# A two-helix minibinder against an AsnC-family regulator

A tyrosine projects from a helix of the target, a transcriptional regulator of the AsnC family from Pseudomonadota. Its ring lies in the middle of the binding site, with polar and acidic helical side chains to one side and a stretch of β-strand to the other. A 65-residue minibinder is modelled with two helices across this surface.

Target sequence, possibly a single domain of the protein: MDKYDKEILSVLLENGKIQLSELSKKTNLSVSSCQRRVKNLEESGVIESYQAVVNPKLVGMGFQALVFITLSQAAGEKITEFEKALEKISCIIEAHRIFGEQDYVLLVATPDLTAYQEAYDTQLSSLPNIKKVETTLLMKEIIPHRIIL

Starting binder: SQEYPDTPAMRAYLKRARDELRARVLELYAAYLAAEGGEEAERIKRELRYYMQEFNDVVLALKRL

Predicted starting complex, target first:
Amino acid sequence: MDKYDKEILSVLLENGKIQLSELSKKTNLSVSSCQRRVKNLEESGVIESYQAVVNPKLVGMGFQALVFITLSQAAGEKITEFEKALEKISCIIEAHRIFGEQDYVLLVATPDLTAYQEAYDTQLSSLPNIKKVETTLLMKEIIPHRIIL
Amino acid sequence: SQEYPDTPAMRAYLKRARDELRARVLELYAAYLAAEGGEEAERIKRELRYYMQEFNDVVLALKRL
Repeated sequence: MDKYDKEILSVLLENGKIQLSELSKKTNLSVSSCQRRVKNLEESGVIESYQAVVNPKLVGMGFQALVFITLSQAAGEKITEFEKALEKISCIIEAHRIFGEQDYVLLVATPDLTAYQEAYDTQLSSLPNIKKVETTLLMKEIIPHRIIL
Repeated sequence: SQEYPDTPAMRAYLKRARDELRARVLELYAAYLAAEGGEEAERIKRELRYYMQEFNDVVLALKRL
């Protein structure tokens, strides 16, 4: 991957719907060179997919919390059972098994605090093998999840 | 740590505590959003954090009965 490919990726990271003619202007490459390079980046898997970035407040996900979970037993079948149960809860938009005092961190998104407390009471608290749950509200996103080149 | 006995009185107590904590958390959150920052907002945030954790614990206690 050369400097021209990196420039193409940088532009695409800001605007994945950019037209080839505009990409050509921004990178100082011919349209045909941009097309070939984008195709190669896609076929090689450097570009995995194109996706919309959605405003969470406008789709009922404006209230977000980090939820740290400690399991009673973090071994073997208990881990598999817990992780399968996570997949069934749609308000969990991100989940990681972590190395530390807690076993998991979840990113949970709901319309508001009322909805979060209901989701906790009826869904999160019913996850198997829970020993402890700690919740911290996300006040502001400073840097979104992104790749920087 | 102590587990709660599984009796009708304990279930009623924990359900009442859960409902009271839910309301208190909502009240504190509304107060936090209305505050203009500073020491008042920080005090409210500390209380909010405390009662959210108590709510979590009471809900888990109910599920363990």

Every structure and outcome here comes from computer prediction, and none from experiment.

The central tyrosine is the target's Tyr120, and the binder's second helix rests Phe55, Asn56 and Val59 against it. The binder's first helix covers the target's Leu113 and Gln117 and offers arginines to its Glu118 and Asp121. All changes are in the binder, and each mutant is compared with the baseline, the best design up to that point.

## Histidine in place of Val59

Predicted affinity falls steeply, and the model finds no reliable bound arrangement. Valine fits against the target's Tyr120 and Asp121, where a larger, polar ring probably has too little room.

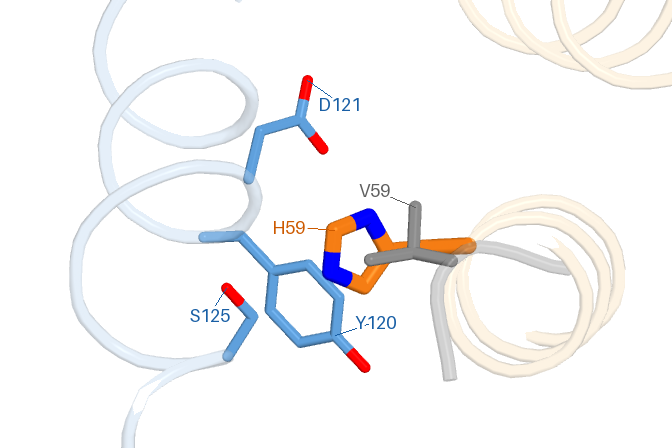
Histidine in place of Val59 beside the target's Tyr120, Asp121 and Ser125, with the old side chain gray, the new one orange and target residues blue. The close-ups each come from a single predicted structure, whose polar contacts are dashed; some don't hold up in repeat predictions, and the text doesn't count them.

## Lysine in place of Leu26, lysine in place of Met52, histidine in place of Phe55

This mutant is a far poorer predicted binder, with no dependable placement. The original side chains cover the target's Leu113 and Thr114, its Thr135 and Leu137, and its Gln117 and Tyr120, respectively. Making all three polar or charged at once may strip too much nonpolar surface from the interface.

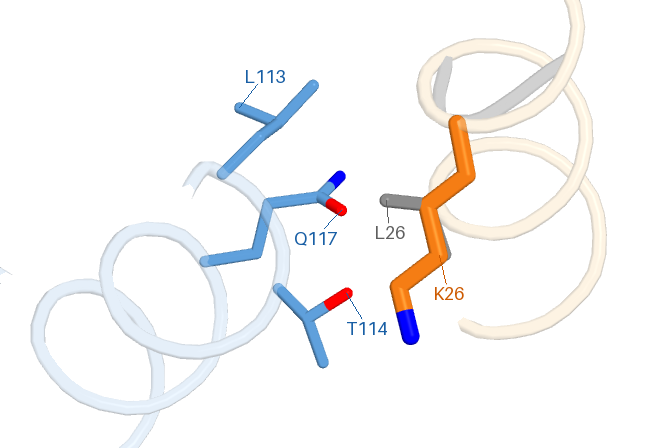
Lysine in place of Leu26, overlaid on the earlier design's pose, near the target's Leu113, Thr114 and Gln117.

## Isoleucine in place of Tyr29, alanine in place of Met52, glutamine in place of Lys63

By the model, binding becomes much less likely and the complex is uncertain. Tyr29 and Met52 both lean on the target's Leu137, so shortening them could leave a hollow. The mutant also gives up Lys63, which hydrogen-bonds to the backbone of the target's Asp121.

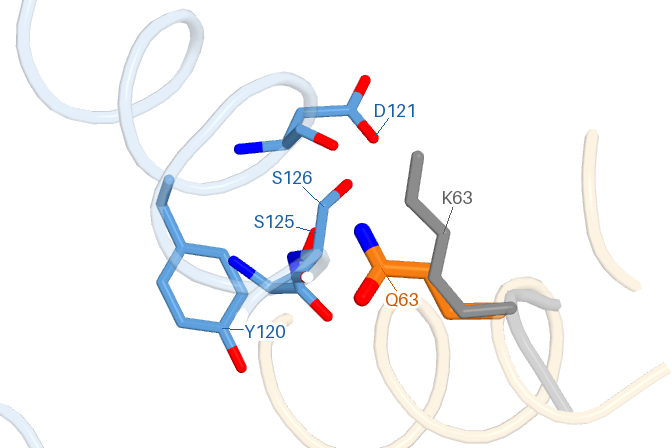
Glutamine in place of Lys63, overlaid on the earlier design's pose, near the target's Tyr120, Asp121, Ser125 and Ser126.

## Isoleucine in place of Val25, tryptophan in place of Phe55, methionine in place of Asn56

The mutant is predicted to bind more tightly and becomes the baseline. Methionine trades asparagine's hydrogen bonds to the target's Val133 and Thr135 for packing against both, while staying on Tyr120. Tryptophan brings a broader ring to the target's Gln117 and Tyr120, and isoleucine keeps Leu113 but leaves Gln117.

The binder's Arg18 and Arg22 both lose their salt bridges to the target's Asp121, though Arg22 gains hydrogen bonds to Thr114 and Gln117. Fuller nonpolar burial may outweigh the losses, but no one change can take the credit.

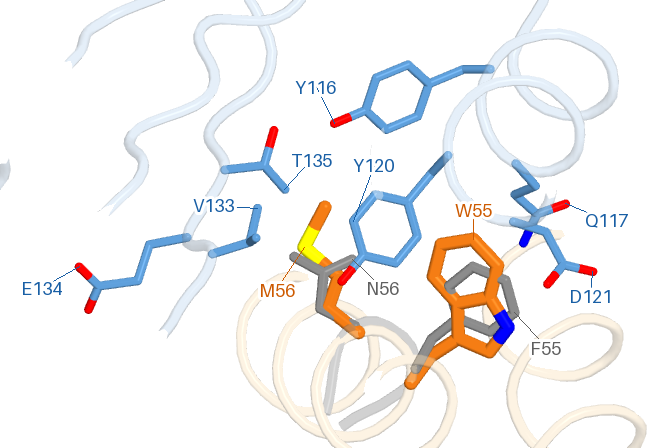
Methionine in place of Asn56 and tryptophan in place of Phe55, with the target's Tyr116, Gln117, Tyr120, Val133 and Thr135.

## Valine in place of Tyr29

This single change sharply lowers predicted affinity and leaves no convincing complex. The tyrosine ring spans a hydrophobic patch formed by the target's Phe63, Leu113 and Leu137. Valine is nonpolar too, but presumably too short to cover it.

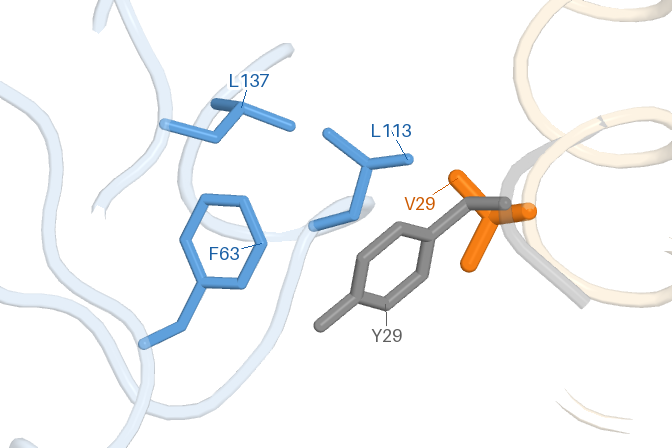
Valine in place of Tyr29, facing the target's Phe63, Leu113 and Leu137.

## Methionine in place of Leu26, tryptophan in place of Tyr29, glutamine in place of Leu60

A much poorer predicted binder results, and its position is unresolved. Leu26 had rested on the target's Leu113, Thr114 and Gln117. Tryptophan may overfill the tyrosine's patch, or glutamine may be too polar for Leu60's seat on the target's Ile130 and Val133.

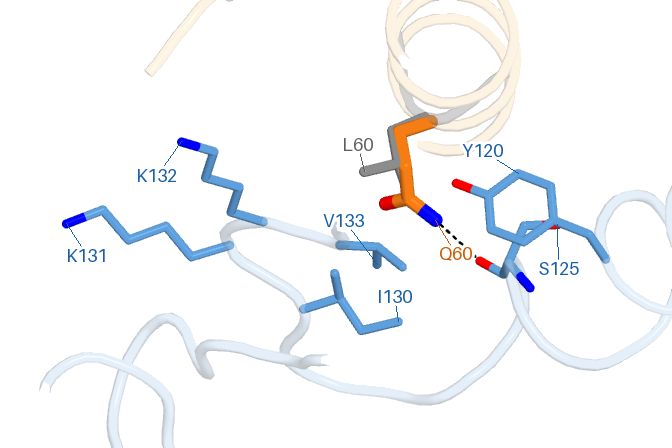
Glutamine in place of Leu60, near the target's Ser125, Ile130 and Val133.

## Leucine in place of Arg22, valine in place of Ile25, isoleucine in place of Tyr29

The model rates this mutant far less likely to bind and cannot place it firmly. Leucine cannot supply arginine's salt bridge to the target's Glu118, and valine trims a side chain lying on its Leu113. Losing the ring at position 29 might suffice to explain the result, given the effect of valine there.

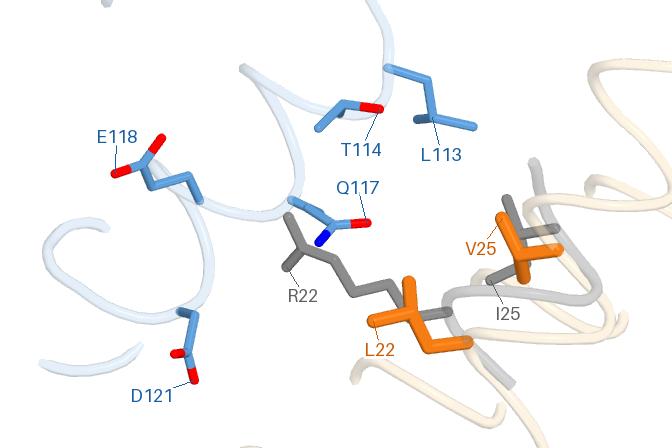
Leucine in place of Arg22 and valine in place of Ile25, along the target's Leu113, Gln117, Glu118 and Asp121.

## Methionine in place of Arg18, asparagine in place of Leu26, phenylalanine in place of Arg64

Predicted affinity falls. Asparagine only grazes the target's Leu113 and Gln117, where leucine sat snugly, and phenylalanine cannot make Arg64's hydrogen bonds to the backbone of the target's Ile130 and Lys131. The binder's Arg22 also loses hydrogen bonds. Position 18 is marginal before and after, so the other two changes are the likelier causes.

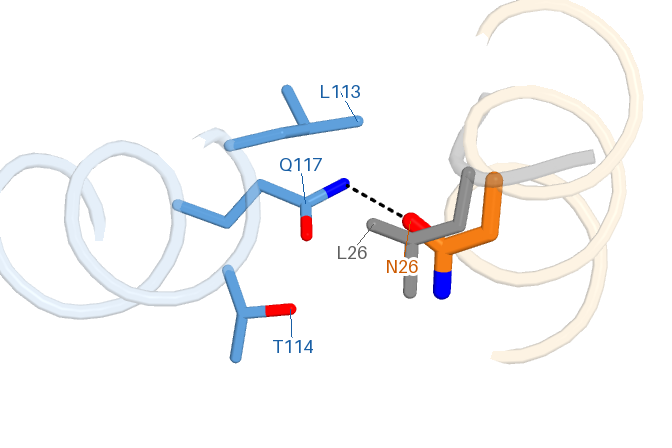
Asparagine in place of Leu26, beside the target's Leu113, Thr114 and Gln117.

## Tryptophan in place of Leu48, leucine in place of Val59, asparagine in place of Lys63

The mutant is predicted to bind far more weakly, without a trustworthy structure. Leu48 only brushed the target's Leu137, and Lys63 met its Ser125 and Ser126. Leucine at position 59 may crowd the target's Tyr120, as suspected for histidine, although the bulky tryptophan could also interfere.

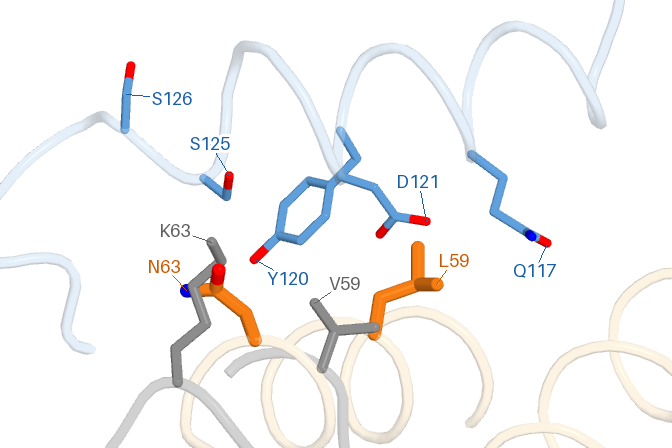
Leucine in place of Val59 and asparagine in place of Lys63, near the target's Tyr120, Asp121, Ser125 and Ser126.

## Leucine in place of Arg22, leucine in place of Met56, glutamate in place of Leu60

Predicted affinity drops a long way, and no clear binding mode remains. The salt bridge to the target's Glu118 is forfeited, and branched leucine may not follow methionine's path between the target's Tyr120 and Thr135. Glutamate would also put a charge against the target's Ile130 and Val133, which is usually costly.

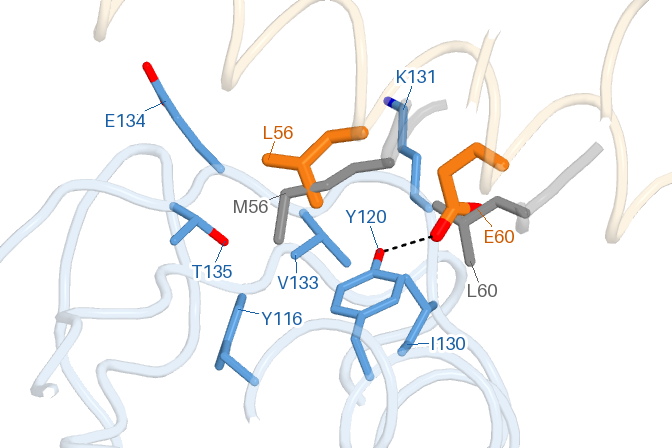
Leucine in place of Met56 and glutamate in place of Leu60, with the target's Tyr120, Ile130, Val133 and Thr135.

## Arginine in place of Leu26

Predicted affinity rises, and this mutant is the new baseline. Arginine still lies on the target's Leu113 and adds a hydrogen bond to its Gln117, while the binder's Arg22 regains a salt bridge to the target's Asp121. A long nonpolar stem with a polar tip seems to suit this border between hydrophobic and polar surface.

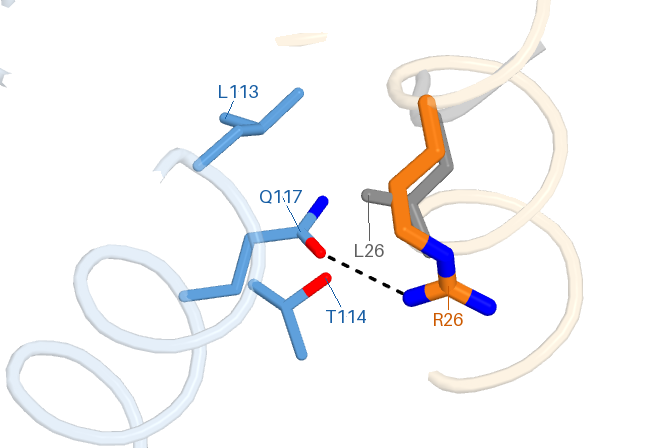
Arginine in place of Leu26, with the target's Leu113, Thr114 and Gln117.

## Phenylalanine in place of Leu33, tyrosine in place of Met52, serine in place of Arg64

The mutant is a much poorer predicted binder, and its docking is doubtful. Leu33 made only glancing contact with the target's Met139. A rigid tyrosine may fit badly where Met52 lay over the target's Thr135 and Leu137, and serine is probably too short for Arg64's hydrogen bonds.

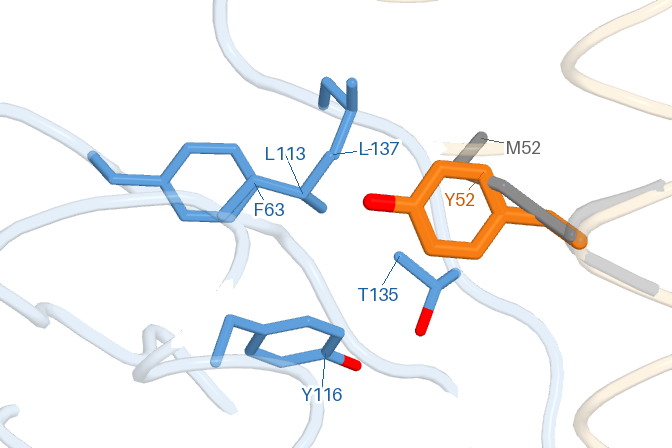
Tyrosine in place of Met52, near the target's Tyr116, Thr135 and Leu137.

## Phenylalanine in place of Met56, glycine in place of Lys63, valine in place of Arg64

Binding is far less likely by the model, which settles on no firm arrangement. Flexible Met56 fits between the target's Tyr120 and strand residues Val133 to Thr135, where a ring may jam. Glycine and valine also remove two hydrogen-bonding side chains from the binder's end and favor helix less.

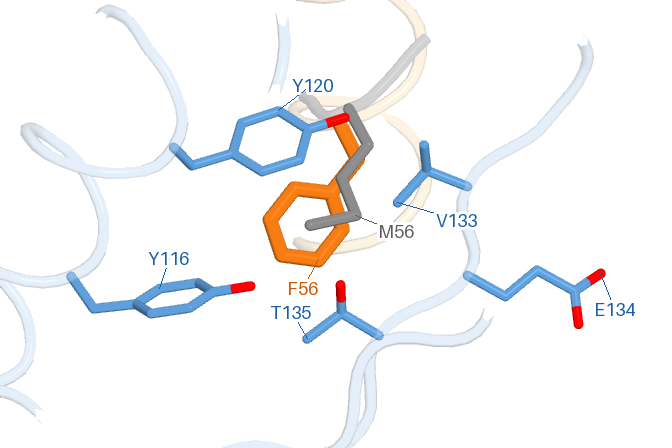
Phenylalanine in place of Met56, among the target's Tyr116, Tyr120, Val133 and Thr135.

## Glutamine in place of Arg26

This mutant is predicted to bind more weakly. Glutamine keeps both of arginine's contacts and even adds a hydrogen bond to the target's Thr114. However, the binder's Arg22 lets go of the target's Asp121, and its Trp55 leaves the target's Tyr116. Arginine's advantage may therefore lie partly in how it seats neighboring residues.

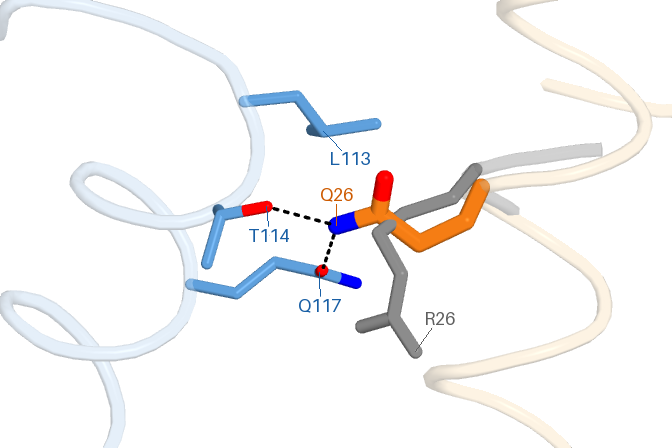
Glutamine in place of Arg26, with the target's Leu113, Thr114 and Gln117.

## Glutamine in place of Ile25, leucine in place of Gln53, arginine in place of Lys63

Predicted affinity is essentially unchanged, and the baseline stands. Glutamine exchanges packing on the target's Leu113 for a hydrogen bond to its Gln117. Leucine stays on the target's Glu134 but loses the hydrogen bond to Val133, while arginine bonds to its Asp121 and Ser125. Gains and losses may cancel, or each may be small.

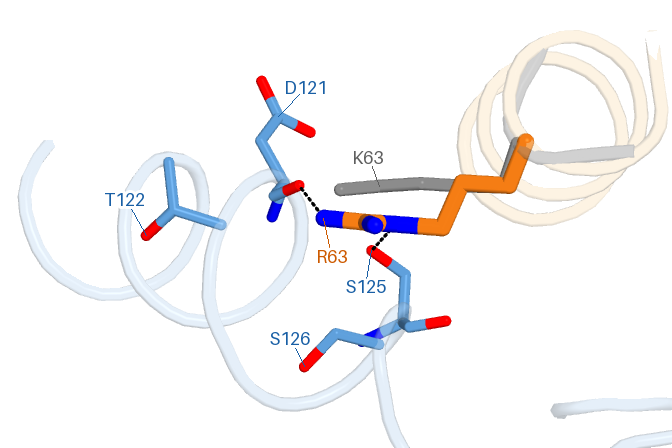
Arginine in place of Lys63, near the target's Asp121, Ser125 and Ser126.

## Aspartate in place of Arg18, histidine in place of Arg22, glycine in place of Asp57

Predicted affinity falls heavily. Histidine still meets the target's Gln117, but the salt bridges to Glu118 and Asp121 vanish, and the new aspartate sets a negative charge near Asp121. Electrostatics is a plausible cause, though glycine, which makes no lasting target contact, could also loosen the second helix.

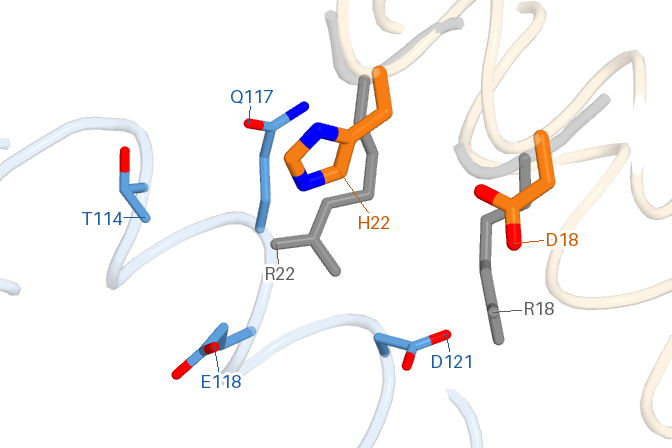
Histidine in place of Arg22 and aspartate in place of Arg18, facing the target's Gln117, Glu118 and Asp121.

## Glutamate in place of Ala9, lysine in place of Arg22, asparagine in place of Lys63

The mutant is a better predicted binder, and all three changes enter the baseline. Lysine keeps the salt bridge to the target's Asp121 but not to Glu118. Asparagine gives up bonds to the target's Asp121 and Ser126 and instead engages Ser125 through both backbone and side chain. Position 9 stays off the interface, and the contacts do not clearly explain the gain.

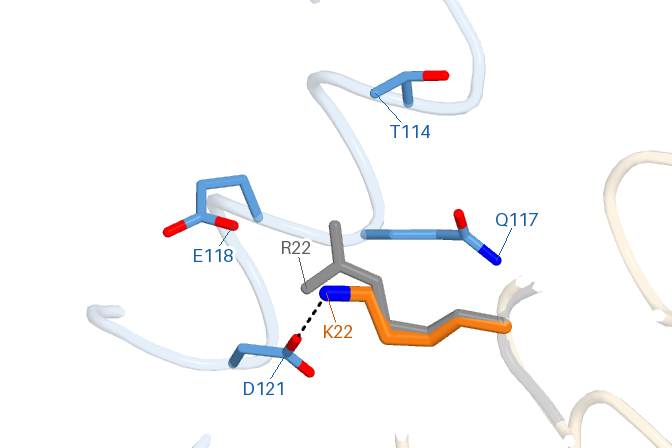
Lysine in place of Arg22, with the target's Gln117, Glu118 and Asp121.

## Lysine in place of Arg18, methionine in place of Ile25, phenylalanine in place of Leu60

The model predicts much weaker binding. Position 18 remains peripheral, and methionine adds contact with the target's Gln117, although the binder's Arg26 slips off the target's Leu113. Phenylalanine keeps the target's Ile130 and touches Lys131, but loses Ser125, Lys132 and Val133. The ring may be unable to settle into leucine's hollow.

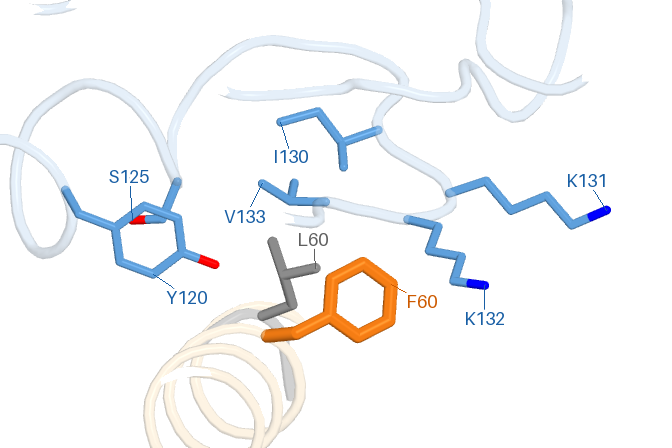
Phenylalanine in place of Leu60, near the target's Ser125, Ile130, Lys131 and Val133.

## Arginine in place of Lys22, glutamine in place of Met56, lysine in place of Asn63

By the model, this mutant is less likely to bind. Positions 22 and 63 recover their earlier contacts. Glutamine hydrogen-bonds to the target's Tyr116 and Thr135 but abandons methionine's packing along the strand. That exchange may be unfavorable, although the two reversions could account for the decline.

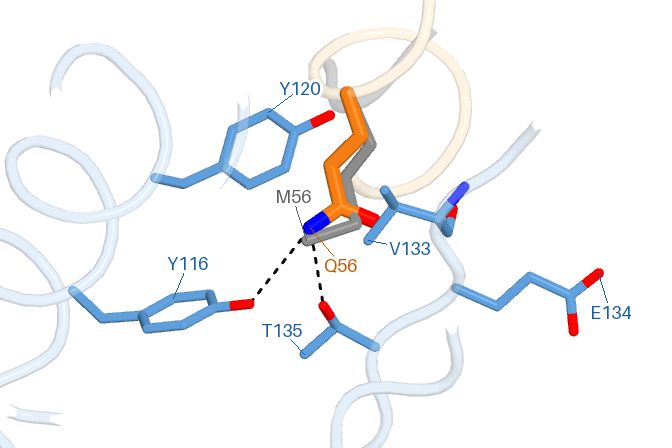
Glutamine in place of Met56, with the target's Tyr116, Tyr120, Val133 and Thr135.

## The resulting design

The best design carries Glu9, Lys22, Ile25, Arg26, Trp55, Met56 and Asn63. It is a far better predicted binder than the starting sequence, with a confidently modelled interface.

Final binder: SQEYPDTPEMRAYLKRARDELKARIRELYAAYLAAEGGEEAERIKRELRYYMQEWMDVVLALNRL

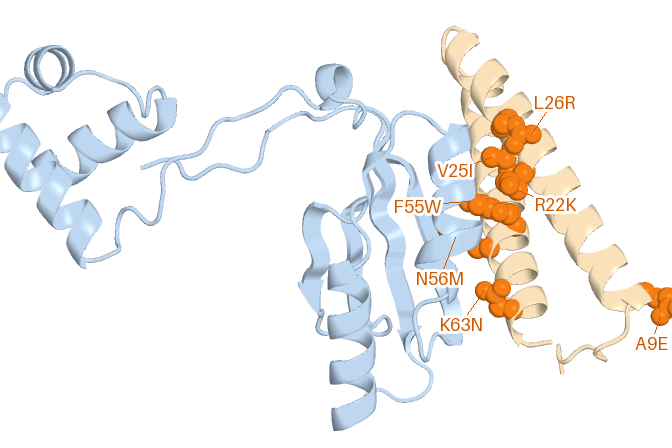
The whole final complex, with the target pale blue, the binder pale orange and side chains that differ from the start as orange spheres.

## What the target asks of a binder

The predictions favor a closely fitted, largely nonpolar core. The binder's Tyr29 covers the target's Phe63, Leu113 and Leu137, and its compact Val59 sits against the target's Tyr120; single changes show both to be sensitive. Combined changes also support tryptophan at binder position 55, flexible methionines at 52 and 56, and leucine at 60.

Around that core, the model prefers arginine at binder position 26 to leucine or glutamine, and a positive charge at 22 facing the target's Asp121. Hydrogen-bonding side chains at binder positions 63 and 64 suit the target's Ser125 and the backbone of its Ile130 and Lys131.

The changes to avoid, by these predictions, are shrinking Tyr29 and enlarging Val59. With less certainty, the same goes for rings at positions 52, 56 or 60, polar groups at 60, and negative charge near the target's Asp121. An added hydrogen bond does not by itself raise predicted affinity on this surface.